The target is a type III secretion system chaperone from an unclassified member of the Verrucomicrobiota, and the sequence shown may be only one domain of it. Chaperones of this family typically bind the proteins destined for secretion and keep them ready for export.

Target sequence: MPVPYLSLLESLRSSCNLPAFPDPLPSTQFHLKLESGVIVTIDFHPETNLVELFAQLGTYDAKDELDVLRKIAQANFLWAATAGGTLSARLDINTVYLAYQTPISSFNENQENEFFHLVEKFSMIAGQWQAILK

The site combines two kinds of surface. Helices contribute Asp67, Lys71, Gln74, Ala75, Glu120, Lys121, Met124, Ile125, Gln128, Trp129 and Ile132, and loops contribute Phe77, Leu78, Trp79, Ala80, Ala81, Ala83 and Gly84. Much of it is nonpolar, with small alanines beside large aromatic residues, but charged lysines and acids lie among them. The binder is a minibinder of 77 residues, built largely from helices.

Starting binder: MKKEFFFELLEEAIERAKKHGIDVNEFVGVLLDTLIDLAPNVKDAAKEVKKFIESGKISEEELRKFIKEFKEKEIKN

The predicted pose of the binder on its target:
Amino acid sequence: MPVPYLSLLESLRSSCNLPAFPDPLPSTQFHLKLESGVIVTIDFHPETNLVELFAQLGTYDAKDELDVLRKIAQANFLWAATAGGTLSARLDINTVYLAYQTPISSFNENQENEFFHLVEKFSMIAGQWQAILK
Amino acid sequence: MKKEFFFELLEEAIERAKKHGIDVNEFVGVLLDTLIDLAPNVKDAAKEVKKFIESGKISEEELRKFIKEFKEKEIKN
Repeated sequence: MPVPYLSLLESLRSSCNLPAFPDPLPSTQFHLKLESGVIVTIDFHPETNLVELFAQLGTYDAKDELDVLRKIAQANFLWAATAGGTLSARLDINTVYLAYQTPISSFNENQENEFFHLVEKFSMIAGQWQAILK
Repeated sequence: MKKEFFFELLEEAIERAKKHGIDVNEFVGVLLDTLIDLAPNVKDAAKEVKKFIESGKISEEELRKFIKEFKEKEIKN
């Protein structure tokens, strides 16, 4: 597991006042439940050097699908209401998701708080959607 | 939604509209419509900004000034 990614995770753990992570870590993937109630999945993809945030937001009734998809499309427009993330849906199970990925090089030692703020913003948007979904 | 984050989204929307050559007022309006539906706690604030945009031909400079002054009132209280 790369040291830069471990540093980002430790910074997040500390900022969120979470218990120590297992040593050694079992995988690159982590599931964190933030104060918002949102479970955020954080992962690192070494083949592409991308950090990923992912959250399942909830489901919608089939009768509401068009309204939900229109809202998703509008929120995604130039990332205006997704804080840089991407909303999507699995239409086979009427489930909405929020995802974000960026090169790990976007974060350096002087920008550790940027990762926490990214996770916080991601969680806040995710929480708003969870409030309107089942 | 935190009020600070709401204003951050508005400021970012202005910059993104400019970068892509999109009408700033129209794009900010799309964001506001989305937030009115999505974030009840900032709904009134979003409606207030939307009212300002709809009041006439608002320049980008006028919009930025309104948002800055409104943010100062909302965050201060």

The structures and the outcomes below were both computed, the latter from scores of the interface, and nothing was tested at the bench. The starting design could not be placed on the target with confidence, so its own contacts are unknown. Each mutant was compared with the running best, which changed only when a mutant beat it.

The opening mutant carried Glu12→Arg + Asp37→Glu, the former on the binder's helix 1 and the latter on helix 2. It was a poorer predicted binder than the starting design, which remained the running best. Neither position had a reliably modelled contact before or after the swaps. The first reversed a charge and the second kept one, but the contacts cannot say which mattered, or why.

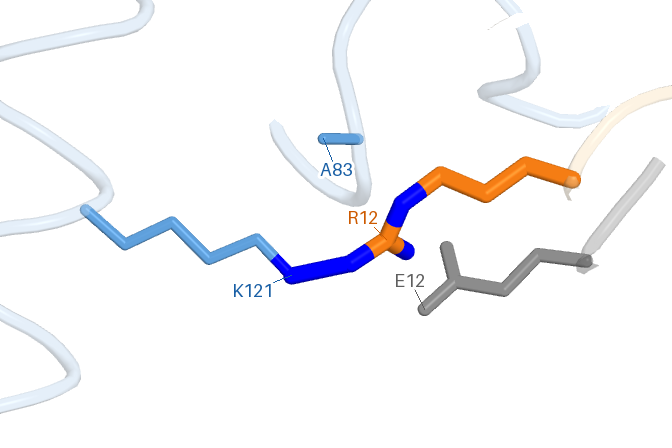
Glu12→Arg on the binder, with the old side chain in gray, the new one in orange, and target residues Ala83 and Lys121 in blue. Throughout, dashed lines are the polar contacts of just the one model drawn; the text goes by what most predictions agree on, which may be fewer bonds.

Next came Leu31→Thr + Asp37→Tyr, both on helix 2 of the binder. By the score this mutant was superior, and it became the running best. Thr31 now rested against the target's Ala80, while Tyr37 lay against Lys71, Trp129 and Ile132. An aromatic ring plausibly suits a patch containing Trp129 and Ile132. Still, the swaps arrived together, so the gain belongs to the pair.

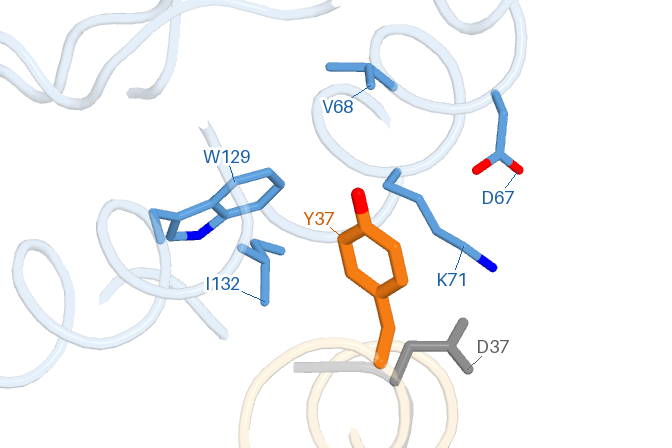
Asp37→Tyr on the binder, shown with target residues Asp67, Val68, Lys71, Trp129 and Ile132.

Phe5→Gln + Phe27→Asn followed, one swap on helix 1 and one on helix 2. The mutant was inferior by the score, and the running best stood. There, Phe5 had covered the target's Ala83, Lys121, Met124 and Ile125, and Phe27 had covered Phe77, Leu78 and Ala80. Neither replacement had a dependable contact. Polar amides probably make poorer partners for these largely nonpolar surfaces, though the pair does not show how the loss was divided.

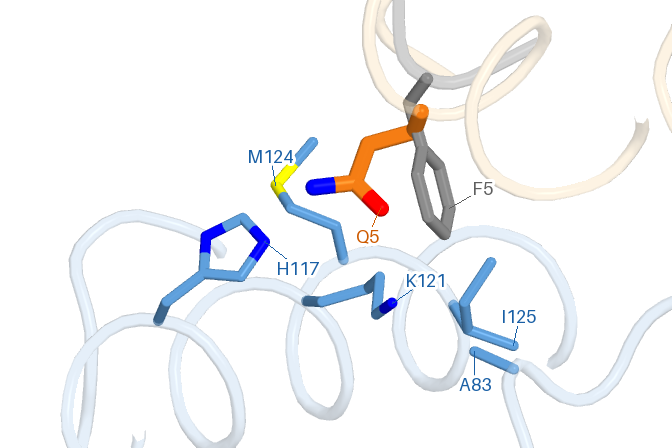
Phe5→Gln on the binder, shown with target residues Ala83, His117, Lys121, Met124 and Ile125.

Another mutant joined Leu9→Arg on helix 1 to Ile22→Val in the loop between helices 1 and 2. It was a poorer predicted binder and was not carried forward. Leu9 had touched the target's Ala83 and Ile22 had touched Leu78; both contacts disappeared from the confident model. A charged arginine seems a poor exchange for leucine beside an alanine, whereas valine stays nonpolar and is only slightly smaller than isoleucine. That makes arginine the easier suspect, but the two effects were not separated.

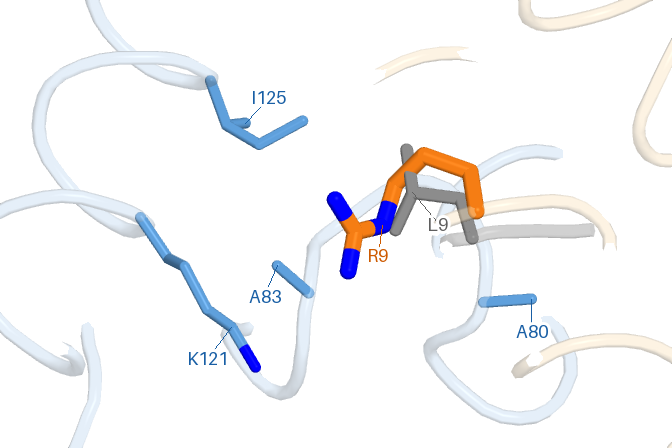
Leu9→Arg on the binder, shown with target residues Ala80, Ala83, Lys121 and Ile125.

At the binder's N-terminus, Met1→Glu was tried alone. This mutant was far inferior by the score, and the running best was kept. Met1 had lain against the target's Gln128, and Glu1 had no reliable contact at all. The likely cost was the replacement of a nonpolar side chain with a strongly polar one.

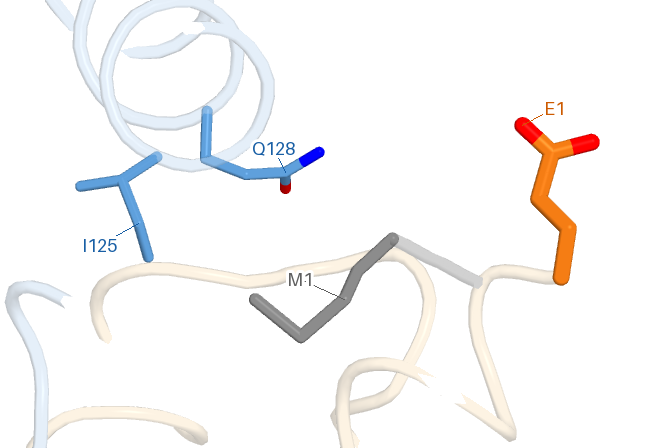
Met1→Glu on the binder, laid onto the earlier design's pose, with target residues Ile125 and Gln128.

Phe27→Ala, on helix 2, was the swap in the next mutant. It was a far better predicted binder and became the running best. Phe27 had reached the target's Phe77, Leu78 and Ala80, whereas Ala27 kept only Phe77. Other binder residues gained contacts: Val30 with Phe77, Thr31 with Ala81, and Leu38 with Gln128. A smaller side chain may have let neighboring residues fit more closely. The lesson is that fewer contacts at one position can accompany a better interface overall.

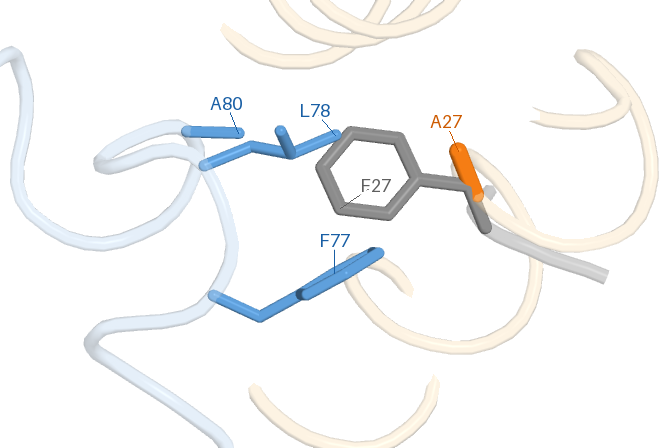
Phe27→Ala on the binder, shown with target residues Phe77, Leu78 and Ala80.

Leu38→Arg changed a residue farther along helix 2. The result was a far poorer predicted binder, so the swap was dropped. Leu38 had been seated against the target's Gln128 and Trp129, and Arg38 had no confident contact with either. Placing a positive charge where a nonpolar side chain had met a tryptophan probably explains much of the loss.

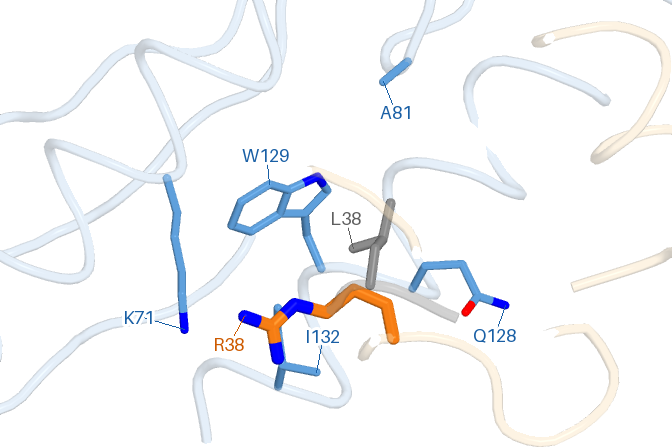
Leu38→Arg on the binder, laid onto the earlier design's pose, with target residues Lys71, Ala81, Gln128, Trp129 and Ile132.

Met1→Gln returned to the N-terminus with a neutral side chain. It too was far inferior by the score, leaving the running best in place. The contact between Met1 and the target's Gln128 was lost again. Since glutamine carries no charge, the poor result with glutamate need not have been a matter of charge alone; losing a nonpolar side chain would fit both mutants.

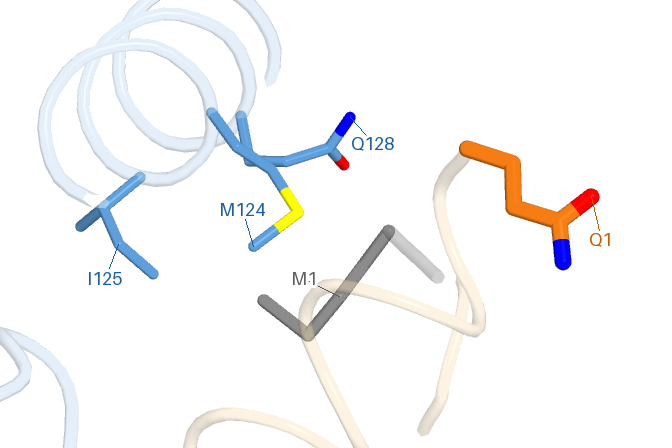
Met1→Gln on the binder, shown with target residues Met124, Ile125 and Gln128.

In the loop between helices 1 and 2, Ile22→Trp exchanged a medium-sized nonpolar residue for a large aromatic one. The mutant was a far poorer predicted binder, and the swap was not kept. Trp22 still met the target's Phe77 and Leu78, just as Ile22 had. Elsewhere, Glu8 gained a hydrogen bond to His117 and Glu12 a salt bridge with Lys121, but His20 lost Leu78 and Thr31 lost Ala81. The extra bulk may have disturbed the surrounding fit, a cost that the contacts of residue 22 itself would not reveal.

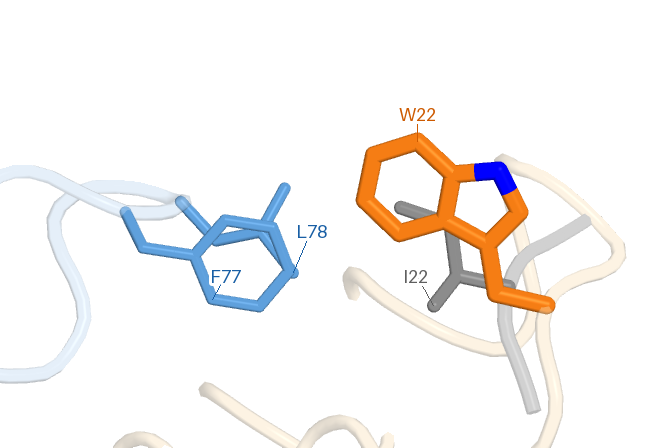
Ile22→Trp on the binder, shown with target residues Phe77 and Leu78.

Leu9→Val made a modest change on helix 1. By the score it was level with the running best, which stayed as it was. Leu9 had touched the target's Ala83, while Val9 met Ala80 and Ala81 instead. Glu12 also gained Ala80, as His20 and Ile22 lost Leu78 and Thr31 lost Ala80. Both side chains are nonpolar, which may be why the site tolerated the exchange.

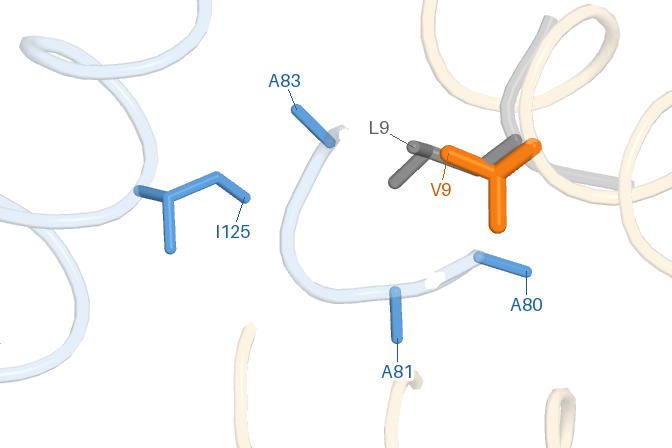
Leu9→Val on the binder, shown with target residues Ala80, Ala81, Ala83 and Ile125.

Met1→Gln + Phe5→Leu combined the N-terminal loop with helix 1. This mutant was a poorer predicted binder than the running best and was set aside. Gln1 only grazed the target's Met124, having given up Met1's contact with Gln128. Leu5 retained Lys121, Met124 and Ile125 but not Ala83. Lys2 lost its salt bridge with Glu120, and Leu38 traded Gln128 for Ile132. Met1→Gln had already fared badly alone, so it may account for the loss, but this pair cannot prove it.

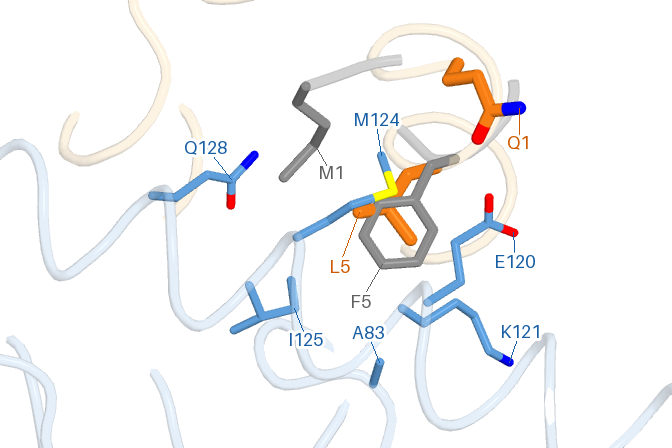
Met1→Gln + Phe5→Leu on the binder, shown with target residues Ala83, Glu120, Lys121, Met124, Ile125 and Gln128.

With Glu8→Trp, an acidic residue on helix 1 became a large aromatic one. The mutant was far inferior by the score, and Glu8 was retained. In the running best, Glu8 had formed a salt bridge with the target's Lys121; Trp8 could not be placed with confidence. Tryptophan has no negative charge to pair with that lysine, a plausible source of the loss.

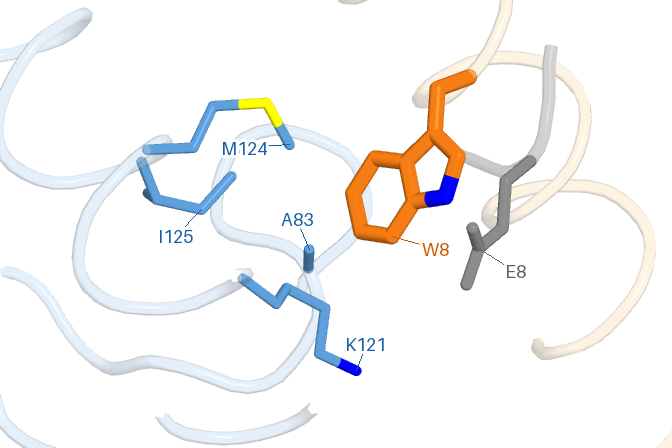
Glu8→Trp on the binder, shown with target residues Ala83, Lys121, Met124 and Ile125.

Tyr37→Asp restored the starting residue at that position on helix 2. There was little to choose between this mutant and the running best, which was kept. Tyr37 had covered the target's Lys71, Trp129 and Ile132, while Asp37 made only slight contact with Lys71. The contacts alone would suggest a loss, so they do not explain the tie, although aspartate's charge is opposite to that of Lys71 and may have compensated in part. In this background, the tyrosine was not clearly needed.

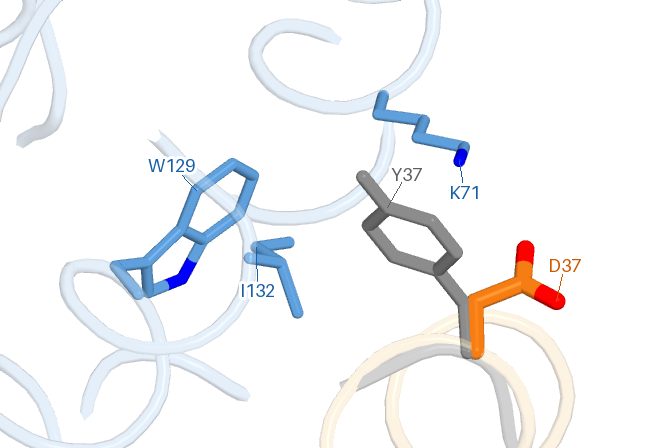
Tyr37→Asp on the binder, shown with target residues Lys71, Trp129 and Ile132.

Ala27→Leu put a larger nonpolar side chain back on helix 2. It made a far poorer predicted binder, and alanine stayed. Leu27 touched both Phe77 and Leu78 of the target, one more residue than Ala27 had. There were also gains elsewhere: a salt bridge from Glu12 to Lys121, a hydrogen bond from Thr31 to the backbone of Ala80, and contact between Leu38 and Ile132. Against these, Lys2 lost its salt bridge with Glu120, Arg16 lost Leu78, and Ile22 lost Phe77. Added bulk at position 27 probably upset the fit around it.

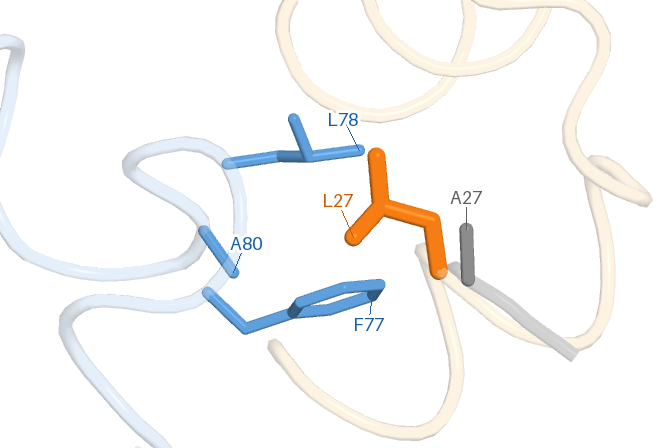
Ala27→Leu on the binder, shown with target residues Phe77, Leu78 and Ala80.

Leu38→Ile kept size and polarity nearly constant on helix 2. The mutant was superior by the score and became the running best. Ile38 met the same target residues as Leu38, Gln128 and Trp129, and the one recorded change elsewhere was the loss of a hydrogen bond from Thr34 to Gln74. The contacts therefore do not explain the improvement; a subtle difference in side-chain shape is possible, but unproven.

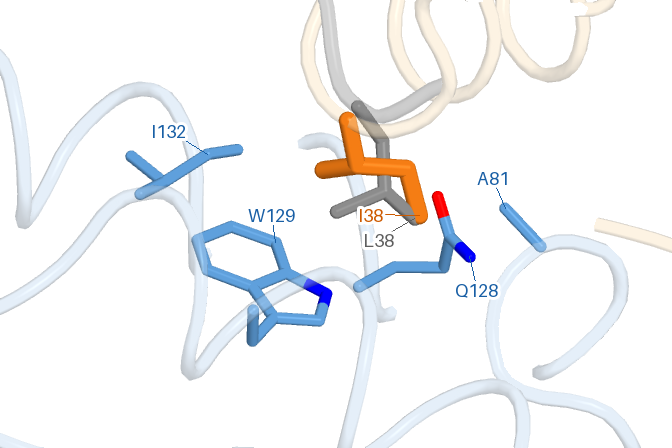
Leu38→Ile on the binder, shown with target residues Ala81, Gln128, Trp129 and Ile132.

Ala27→Val + Asp33→Ala made two changes on helix 2. This was a far poorer predicted binder, and neither swap was retained. Val27 met the target's Leu78 rather than Phe77, while residue 33 made only marginal contact with Gln74 before and after. Glu12 gained a salt bridge with Lys121, but Ile22 lost both Phe77 and Leu78. Extra bulk at position 27 may again have been the problem, though a contribution from Asp33→Ala cannot be excluded.

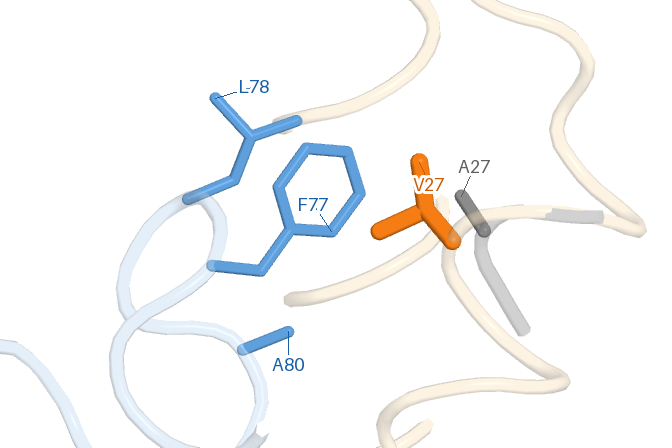
Ala27→Val on the binder, shown with target residues Phe77, Leu78 and Ala80.

Phe5→Leu + Lys47→Glu paired a swap on helix 1 with one on helix 3. By the score, the mutant roughly matched the running best, which did not change. Leu5 held on to the target's Lys121 and Met124 but lost Ala83 and Ile125. Residue 47 had no lasting contact with the target in either form. Leu35 gained Ala81 and His20 lost Leu78. Leucine's nonpolar character probably preserved enough of phenylalanine's role.

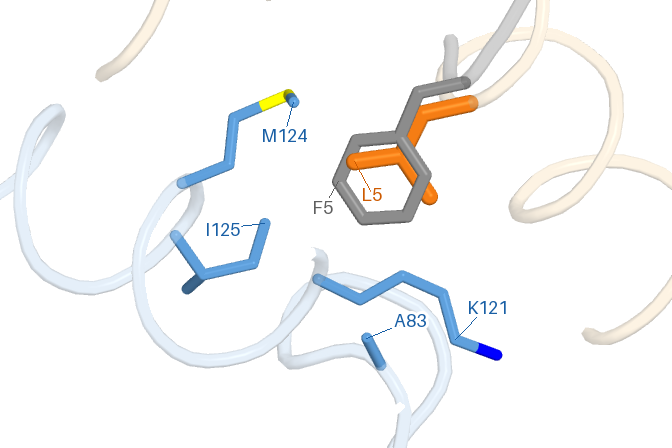
Phe5→Leu on the binder, shown with target residues Ala83, Lys121, Met124 and Ile125.

Phe5→Leu was also examined by itself. Again the mutant and the running best were nearly equal as predicted binders, and Phe5 remained. Leu5 kept Lys121 and Met124 of the target, without Ala83 or Ile125. Leu35 gained Ala81, while Arg16 lost Trp79 and His20 lost Leu78. This isolated swap supports the view that position 5 can accept either nonpolar side chain.

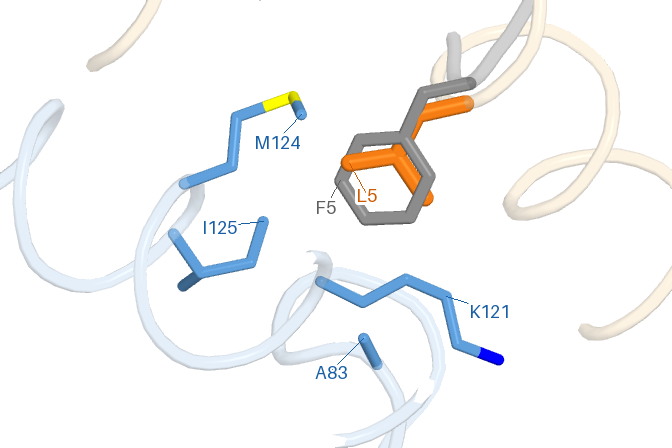
Phe5→Leu as a single swap on the binder, shown with target residues Ala83, Lys121, Met124 and Ile125.

Arg16→Asp reversed a charge on helix 1. The mutant was far inferior by the score, so arginine was kept. Arg16 had formed a hydrogen bond to the backbone of the target's Leu78 and lain against Leu78 and Trp79; Asp16 made only faint contact with Leu78. Glu8 gained a hydrogen bond to His117 and Glu12 a salt bridge with Lys121, yet Phe5 and Leu9 lost Ala83 and Ala27 lost Phe77. Aspartate is much shorter than arginine, and probably could not replace its contacts.

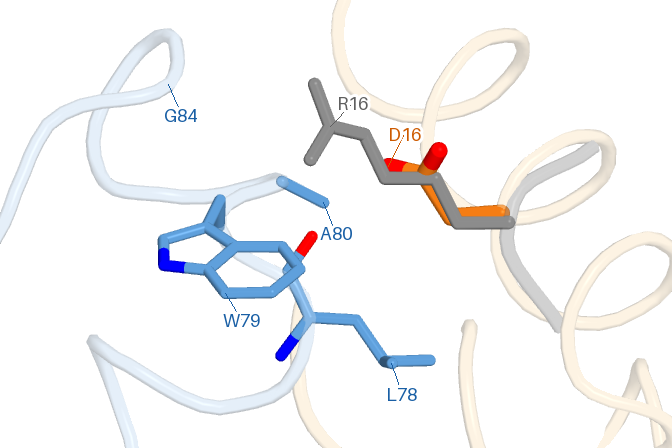
Arg16→Asp on the binder, shown with target residues Leu78, Trp79, Ala80 and Gly84.

The best design overall was therefore the mutant that introduced Leu38→Ile, which also carried Leu31→Thr, Asp37→Tyr and Phe27→Ala. It was a far better predicted binder than the starting design, and its interface was modelled with confidence.

Final binder: MKKEFFFELLEEAIERAKKHGIDVNEAVGVTLDTLIYIAPNVKDAAKEVKKFIESGKISEEELRKFIKEFKEKEIKN

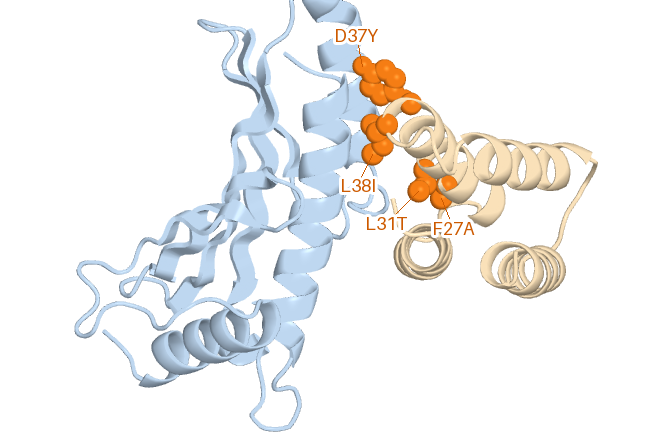
The whole final complex, with the target in pale blue, the binder in pale orange, and the side chains that differ from the start as orange spheres.

For this target, the predictions favor a binder that lays nonpolar side chains along the helical surface and fits closely around the loop. At the binder's N-terminus, they favor methionine at position 1, near the target's Gln128, over glutamate or glutamine. Position 5 appears to need a nonpolar side chain near Lys121 and Met124, with phenylalanine and leucine about equal. Position 9 accepts leucine or valine; arginine there is doubtful, having been tried only alongside another swap.

Around the target's Phe77 and Leu78, close fit seems to matter more than the number of contacts. The predictions favor alanine at position 27 over phenylalanine or leucine, and probably over valine, which was tested only in a pair. They favor isoleucine over tryptophan at position 22. At position 38, facing Gln128 and Trp129, isoleucine is preferred to leucine, and arginine is best avoided.

Charge helps where it has a partner. Glu8 is favored opposite Lys121, and Arg16 beside Leu78 and Trp79, where aspartate fared far worse. Position 37 is less settled: tyrosine arrived with an improvement, but aspartate later did about as well. Thr31 came in that same pair, so its own value remains unknown. Whether any of these designs binds in reality is also unknown.